# Editing an antibody Fv against a bacterial plasmid stabilization protein

Our target is a plasmid stabilization system protein from bacteria.

Target sequence: MPQLIWTPAALQDIQRLYRFLAEKDLNSAKRAVATIRHSVNILAHQPQVGRPVEEMDTEFREWPIDFGNSGYIALYHFDGHTAVLLAVRHQSEAGY

Starting Fv, numbered sequentially along each chain: VH: QVQLVQSGAEVKKPGASVKVSCKAFGYTFTLFSIHWVRQAPGQGLEWVGWIKPGDGNTNYAQKFQGRVTMTRDTSISTAYMELSRLRSDDTAVYYCARSLEPDDDFDIWGQGTMVTVSS VL: DIQMTQSPSSVSASVGDRVTIACRASESIDSLLNWYQQRPGKAPQLLIYAASYLESGVPSRFSGSGSGTDFTLTINSLQPEDFATYYCQQISSSSRTFGGGTKLEIK

Nothing here is assayed; every structure and every effect on binding is a model's prediction.

## The heavy-chain loops and their light-chain neighbours

We begin with heavy D104R and light S31G. Heavy Asp104 lies against target Arg37 in a salt bridge, while light Ser31 only grazes target Arg31. The pair is predicted to be deleterious. No reliable complex emerges; an arginine facing an arginine is the likely trouble, though we cannot separate the edits.

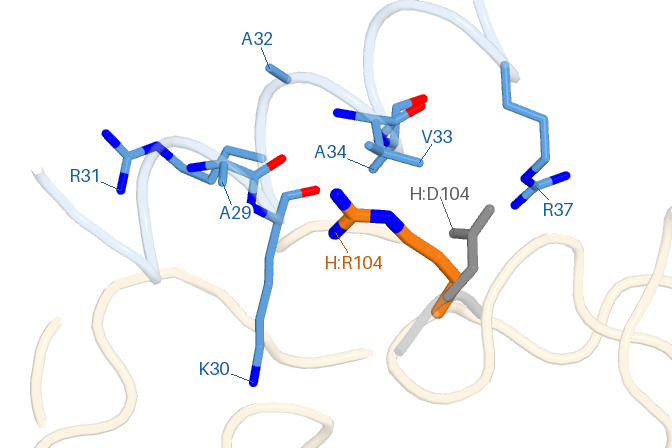
Heavy D104R is laid onto the baseline pose near target Lys30 and Arg37, with the old side chain gray, the new one orange and target residues blue. In every panel, a dashed line is a polar contact in that particular model; the description keeps to bonds found in a majority of the models.

Next comes heavy L31R alone, replacing a leucine that rests on target Pro8 and Leu11. This too is predicted to be deleterious. The model cannot place the antibody with confidence, probably because a long, charged side chain suits that nonpolar patch poorly.

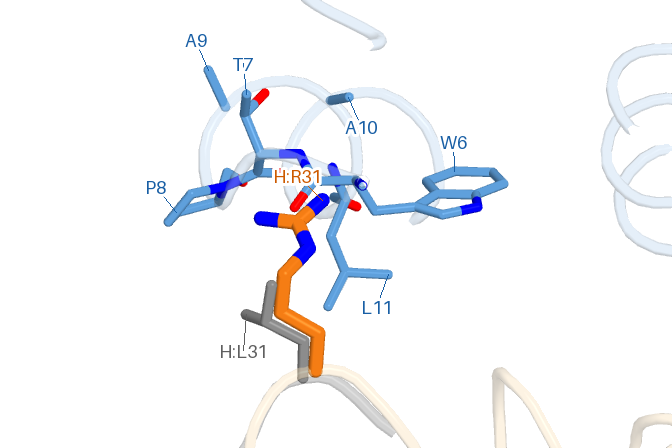
Heavy L31R is overlaid on the baseline pose beside target Pro8 and Leu11.

Now take heavy D103R with light S31Y, Y49H and E55T. Heavy Asp103 hydrogen-bonds to target Tyr18 and leans on Lys30. Light Ser31 skims target Arg31, while light Tyr49 and Glu55 meet target His38, by packing and hydrogen bonding respectively. The combination is predicted to be deleterious. Its pose is uncertain, but positive charge near target Lys30 is one suspect.

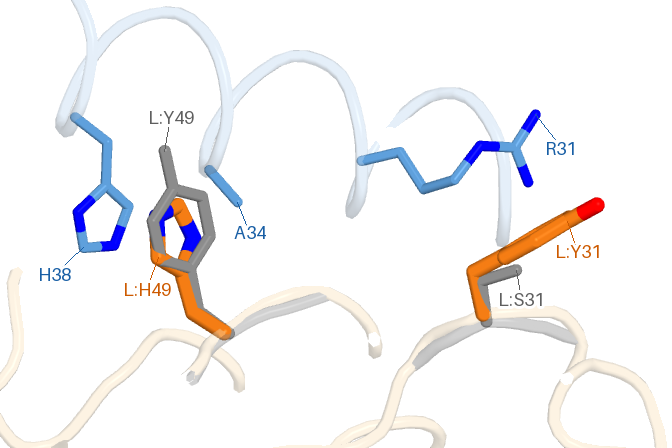
Light Y49H and S31Y are overlaid on the baseline pose near target Arg31, Ala34 and His38.

What about heavy L100E with light I91V? Heavy Leu100 contacts target Trp6, Leu11 and Arg37, and light Ile91 makes a backbone hydrogen bond to target Lys30. The predicted effect is deleterious. We get no trustworthy pose, and the cost of burying a carboxylate among greasy side chains may be why.

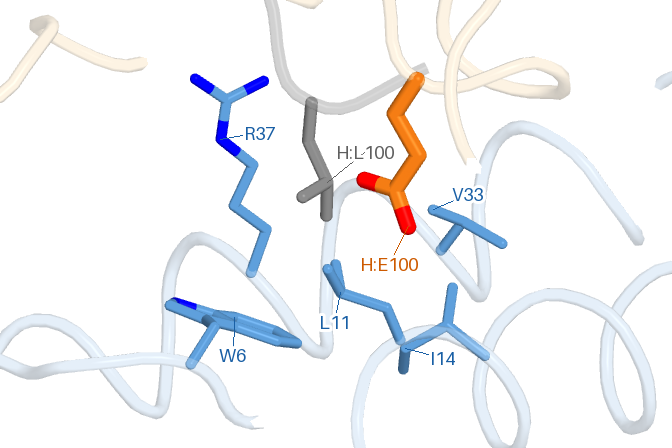
Heavy L100E appears with target Trp6, Leu11 and Arg37.

Heavy D107L and light Y49G replace an aspartate bridged to target Arg37 and a ring lying on target His38. Together they are predicted to be neutral, so the start remains our baseline. The leucine scarcely reaches Arg37, and the glycine holds nothing. But the antibody shifts: light Tyr53 picks up His38, and the heavy chain leaves target Trp6 and gains Gln12. Those gains may offset the losses.

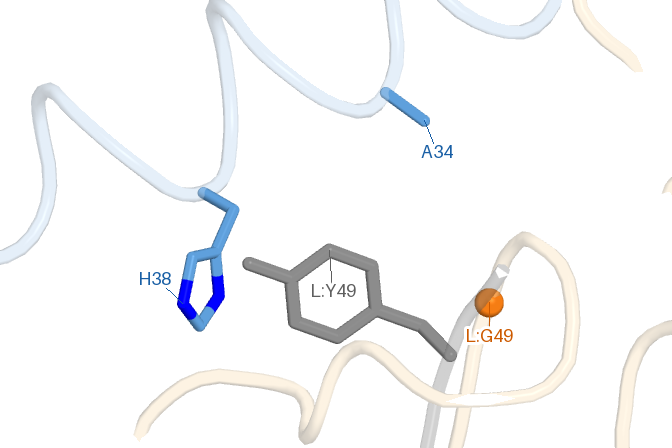
Light Y49G is shown beside target Ala34 and His38.

## Around target Lys30 and Arg31

Here we combine heavy F32S with light D30I, S92N and S93R. Heavy Phe32 sits on target Trp6, and light Asp30 pairs with target Arg31. Light Ser92 has a backbone hydrogen bond to target Lys30, which light Ser93 just brushes. This variant is predicted to be deleterious. No dependable pose results; removing an acid and adding a base beside two positive target residues plausibly contributes.

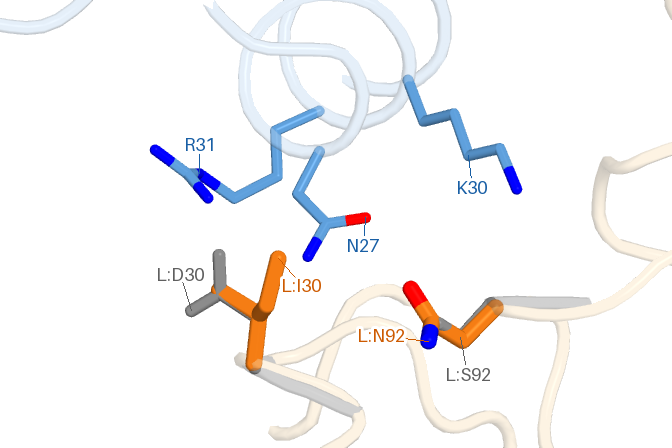
Light D30I and S92N are laid onto the baseline pose near target Asn27, Lys30 and Arg31.

Consider light I91Y alone, where the isoleucine offers a backbone hydrogen bond to target Lys30. It is predicted to be strongly beneficial, and it enters the baseline. The tyrosine keeps that bond and also packs against the lysine, whose long hydrocarbon stem suits an aromatic ring. The pose moves too. Heavy Phe32 trades target Trp6 for Leu11, heavy Leu100 releases Trp6 and Arg37, and heavy Leu31 gains target Gln12 and a backbone hydrogen bond to Gln15. The benefit probably reflects both the ring and this reseating.

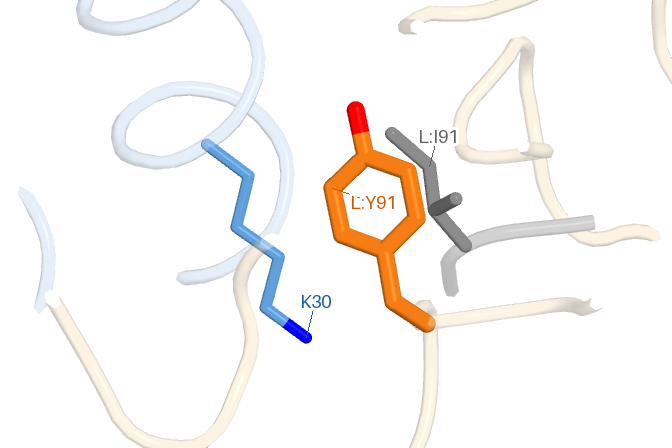
Light I91Y is drawn with target Lys30.

From there we try heavy D103Q and light D30T. The heavy aspartate rests against target Lys30, and the light one forms a salt bridge with target Arg31. The variant is predicted to be strongly deleterious. The antibody no longer docks convincingly, suggesting that this basic stretch wants at least one of those acids.

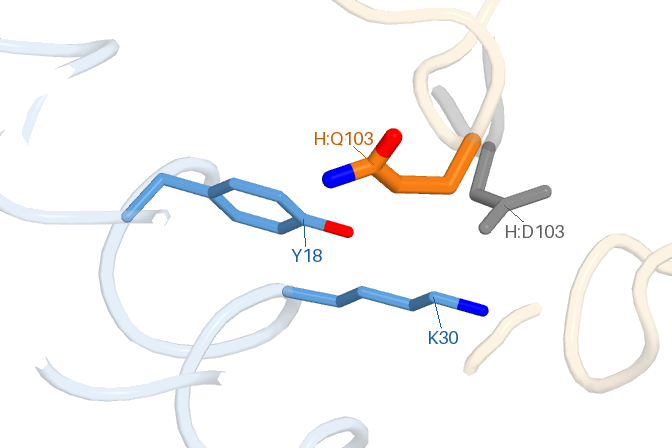
Heavy D103Q is superposed on the baseline pose with target Tyr18 and Lys30.

Now we pair light L32I and Y53A. Light Leu32 covers target Asn27 and Lys30, and light Tyr53 covers target Ala34 and His38. The predicted effect is strongly deleterious. Isoleucine keeps its partners and adds target Arg31, but alanine loses contact. The heavy chain slides back toward target Trp6, giving up Gln12 and the bond from heavy Leu31 to Gln15. Perhaps the lost ring helps hold the newer pose.

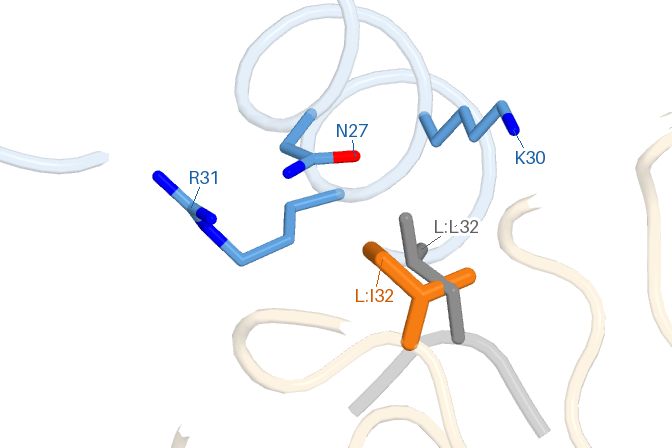
Light L32I appears among target Asn27, Lys30 and Arg31.

The same leucine, on target Asn27 and Lys30, changes again in light L32F, joined by heavy P102V at a proline with no lasting target contact. This pair is predicted to be beneficial, and both edits carry forward. Phenylalanine extends to target Arg31, while valine still holds nothing. Heavy Lys52 escapes an unfavorable approach to target Arg19, although heavy Leu100 loses a backbone hydrogen bond to target Gln15. Since isoleucine also reaches Arg31, that contact alone is a poor explanation; a broad, flat ring may simply fit better.

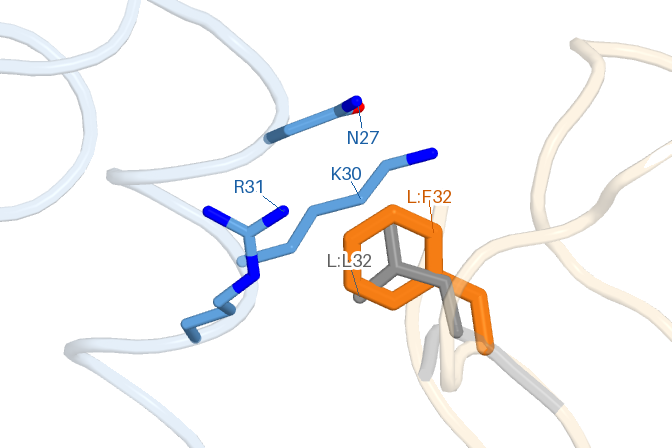
Light L32F appears among target Asn27, Lys30 and Arg31.

## The target helices around Leu11 and Ala34

Our next variant carries heavy L31K, L100Y and D107E with light A50V. Heavy Leu31 lies across target Pro8, Leu11 and Gln12 and bonds to Gln15, and heavy Leu100 shares Leu11. Heavy Asp107 and light Ala50 only graze target Arg37 and Ala34, respectively. The set is predicted to be strongly deleterious. Tyrosine adds packing on Arg37 and valine on Ala34, while glutamate stays marginal. Lysine keeps only the backbone bond, and light Ser92 loses its bond to target Lys30. Given heavy L31R, a charge replacing that leucine is a likely cause.

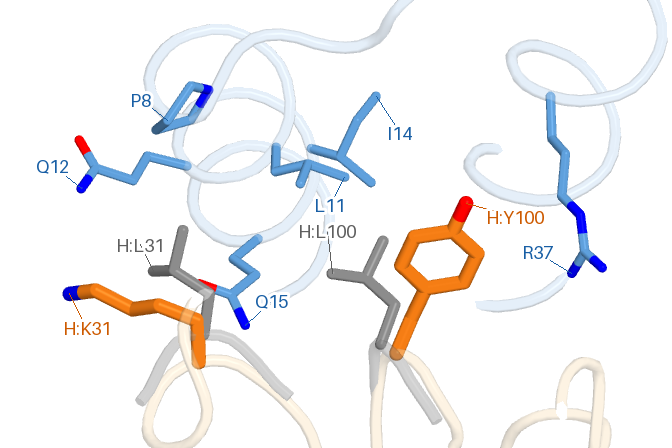
Heavy L31K and L100Y are shown with target Pro8, Leu11, Gln15 and Arg37.

Then we have heavy E101L with light S31T, A50Y and R96L. Heavy Glu101 skims target Gln15, light Ala50 skims target Ala34, and light Ser31 and Arg96 have no stable target partner. The variant is predicted to be beneficial, and all four edits join the baseline. Heavy Leu101 settles against target Gln15, Tyr18 and Val33, and light Tyr50 spans target Arg31 and Ala34. Light Thr31 only brushes Arg31, and light Leu96 stays clear. Heavy Leu100 regains its bond to Gln15, and heavy Asp103 forms a salt bridge with target Lys30. Filling underused surface probably helps, though no single edit can take the credit.

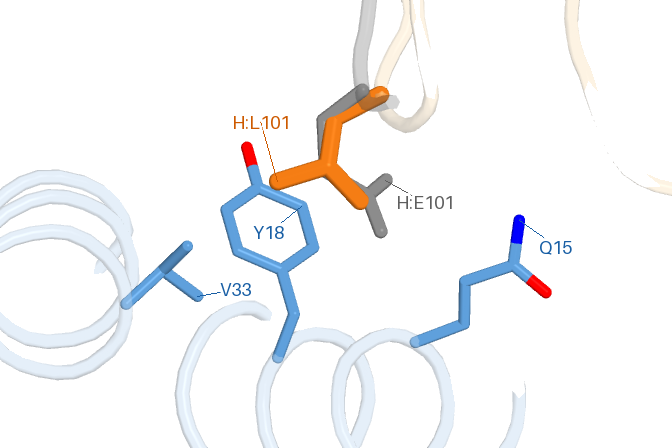
Heavy E101L is drawn with target Gln15, Tyr18 and Val33.

Suppose we make heavy L31Y and L100I with light D30S and Y53S. Between them, the leucines cover target Pro8, Leu11, Gln12, Ile14 and Gln15. Light Asp30 pairs with target Arg31, and light Tyr53 lies on target Ala34 and His38. This is predicted to be strongly deleterious. The pose becomes unreliable, perhaps because several supports change at once.

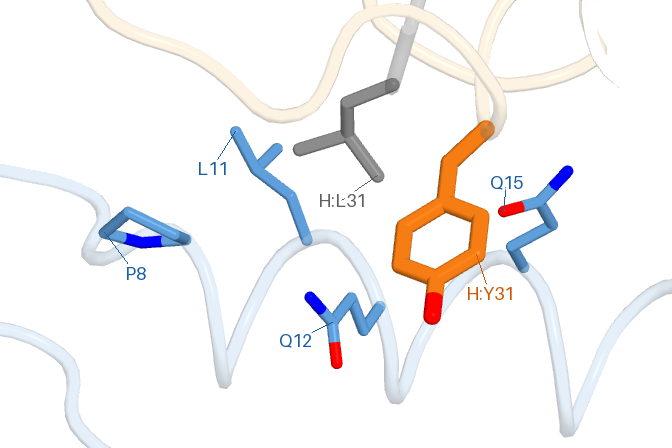
Heavy L31Y appears beside target Pro8, Leu11, Gln12 and Gln15.

## The light chain at target Arg37 and His38

We turn to heavy F32Y and light Y49D. Heavy Phe32 touches target Leu11; light Tyr49, a framework residue, rests on target Ala34 and Arg37 and hydrogen-bonds to the backbone of His38. The pair is predicted to be deleterious. The new tyrosine keeps Leu11, and the aspartate makes a salt bridge with Arg37 and a hydrogen bond with His38. Heavy Val102 gains target Gln15 and Tyr18, but heavy Leu31 loses Gln12 and Gln15, and heavy Leu100 swaps Leu11 for Arg37. Apparently a new salt bridge need not repay lost packing.

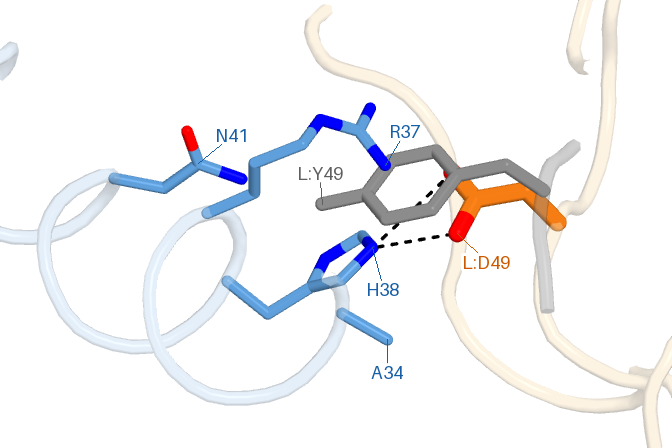
Light Y49D is shown with target Ala34, Arg37 and His38.

This variant stays within the light chain: Y49F, Y53R, L54N and S92D. Light Tyr49 and Tyr53 together engage target Ala34, Arg37 and His38, light Leu54 grazes target Asn41, and light Ser92 bonds to target Lys30. The predicted effect is strongly deleterious. Phenylalanine preserves packing but lacks the hydroxyl for bonding to His38. Arginine lies on His38 and bonds to the backbone of Ala34, while asparagine remains peripheral. Aspartate loses the Lys30 bond, and light Phe32 leaves target Arg31. These losses may outweigh a salt bridge gained between heavy Asp104 and Arg37.

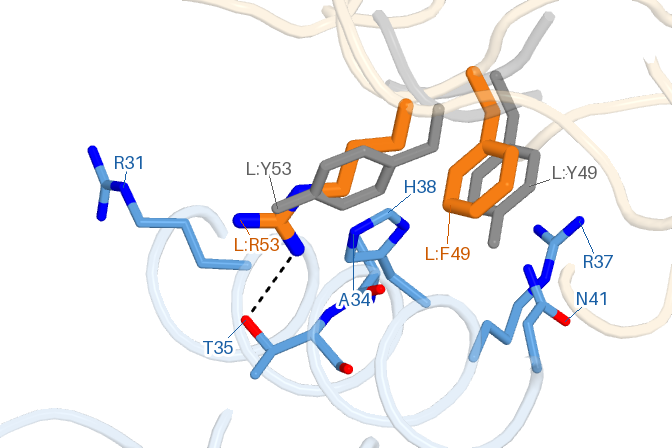
Light Y49F and Y53R are drawn near target Ala34, Arg37 and His38.

## CDR-H1, CDR-H3 and CDR-L3

Heavy L31F and D105S alter the leucine on target Pro8, Leu11, Gln12 and Gln15, and an aspartate bridged to target Arg37. Together they are predicted to be deleterious. Phenylalanine keeps the packing but not the Gln15 bond, and serine offers Arg37 only a hydrogen bond. Heavy Asp103 picks up Arg37 and heavy Val102 gains packing, yet heavy Leu100 loses target Leu11, Ile14 and its own Gln15 bond. The bulkier ring may disturb its neighbour, although the missing charge could matter too.

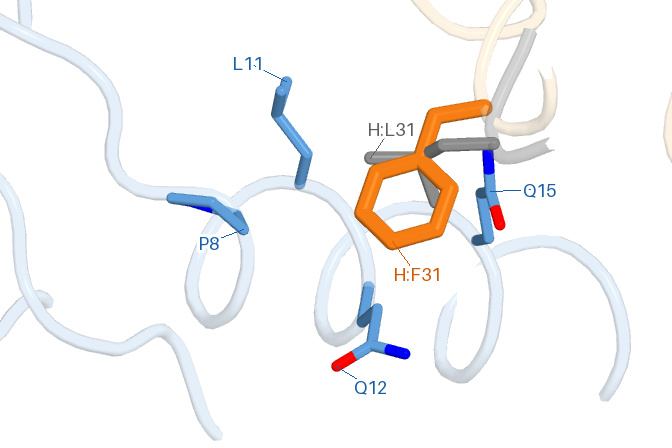
Heavy L31F is shown against target Pro8, Leu11, Gln12 and Gln15.

Light S92M replaces a serine with a backbone hydrogen bond to target Lys30. The edit is predicted to be neutral, and the baseline stands. Methionine makes the same bond, and its longer side chain seems to add nothing.

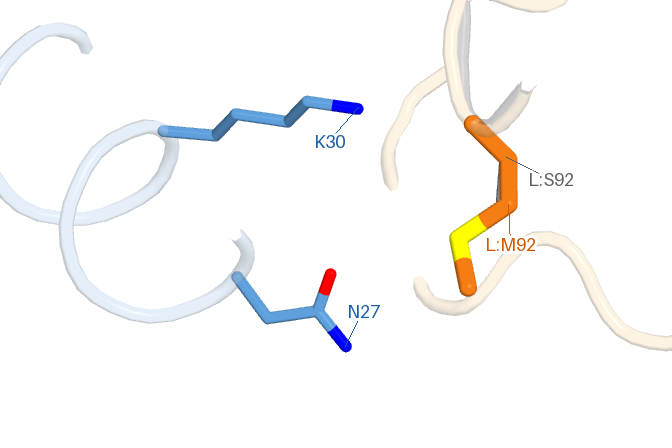
Light S92M appears with target Asn27 and Lys30.

## The whole interface

Our best design carries heavy E101L and P102V with light S31T, L32F, A50Y, I91Y and R96L. Together these edits are predicted to be strongly beneficial relative to the start, and the interface is modelled with confidence.

Final design: VH: QVQLVQSGAEVKKPGASVKVSCKAFGYTFTLFSIHWVRQAPGQGLEWVGWIKPGDGNTNYAQKFQGRVTMTRDTSISTAYMELSRLRSDDTAVYYCARSLLVDDDFDIWGQGTMVTVSS VL: DIQMTQSPSSVSASVGDRVTIACRASESIDTFLNWYQQRPGKAPQLLIYYASYLESGVPSRFSGSGSGTDFTLTINSLQPEDFATYYCQQYSSSSLTFGGGTKLEIK

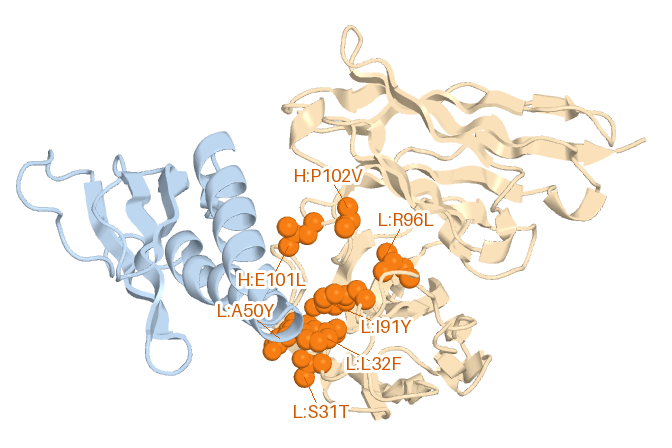
The final complex is shown with the target pale blue, the binder pale orange and side chains that differ from the start as orange spheres.

So what does this target want? Along its helix from Pro8 to Tyr18, the predictions favor nonpolar side chains: leucines at heavy 31, 100 and 101, alongside heavy Phe32. From target Asn27 to His38, they favor aromatic rings at light 32, 49, 50, 53 and 91. Only light Tyr91 has its benefit isolated, and light Tyr49 appears dispensable in one early variant. They also favor acids facing the target's bases: heavy Asp103 at Lys30, light Asp30 at Arg31, and heavy Asp105 and light Glu55 at Arg37. At light 92, serine or methionine serves, each keeping the backbone bond to target Lys30.

The predictions argue most directly against positive charge at heavy 31. With less certainty, because the edits come in groups, they discourage rings there, replacing heavy Leu100 or light Tyr53, and removing or reversing the acids that face target Lys30 and Arg31.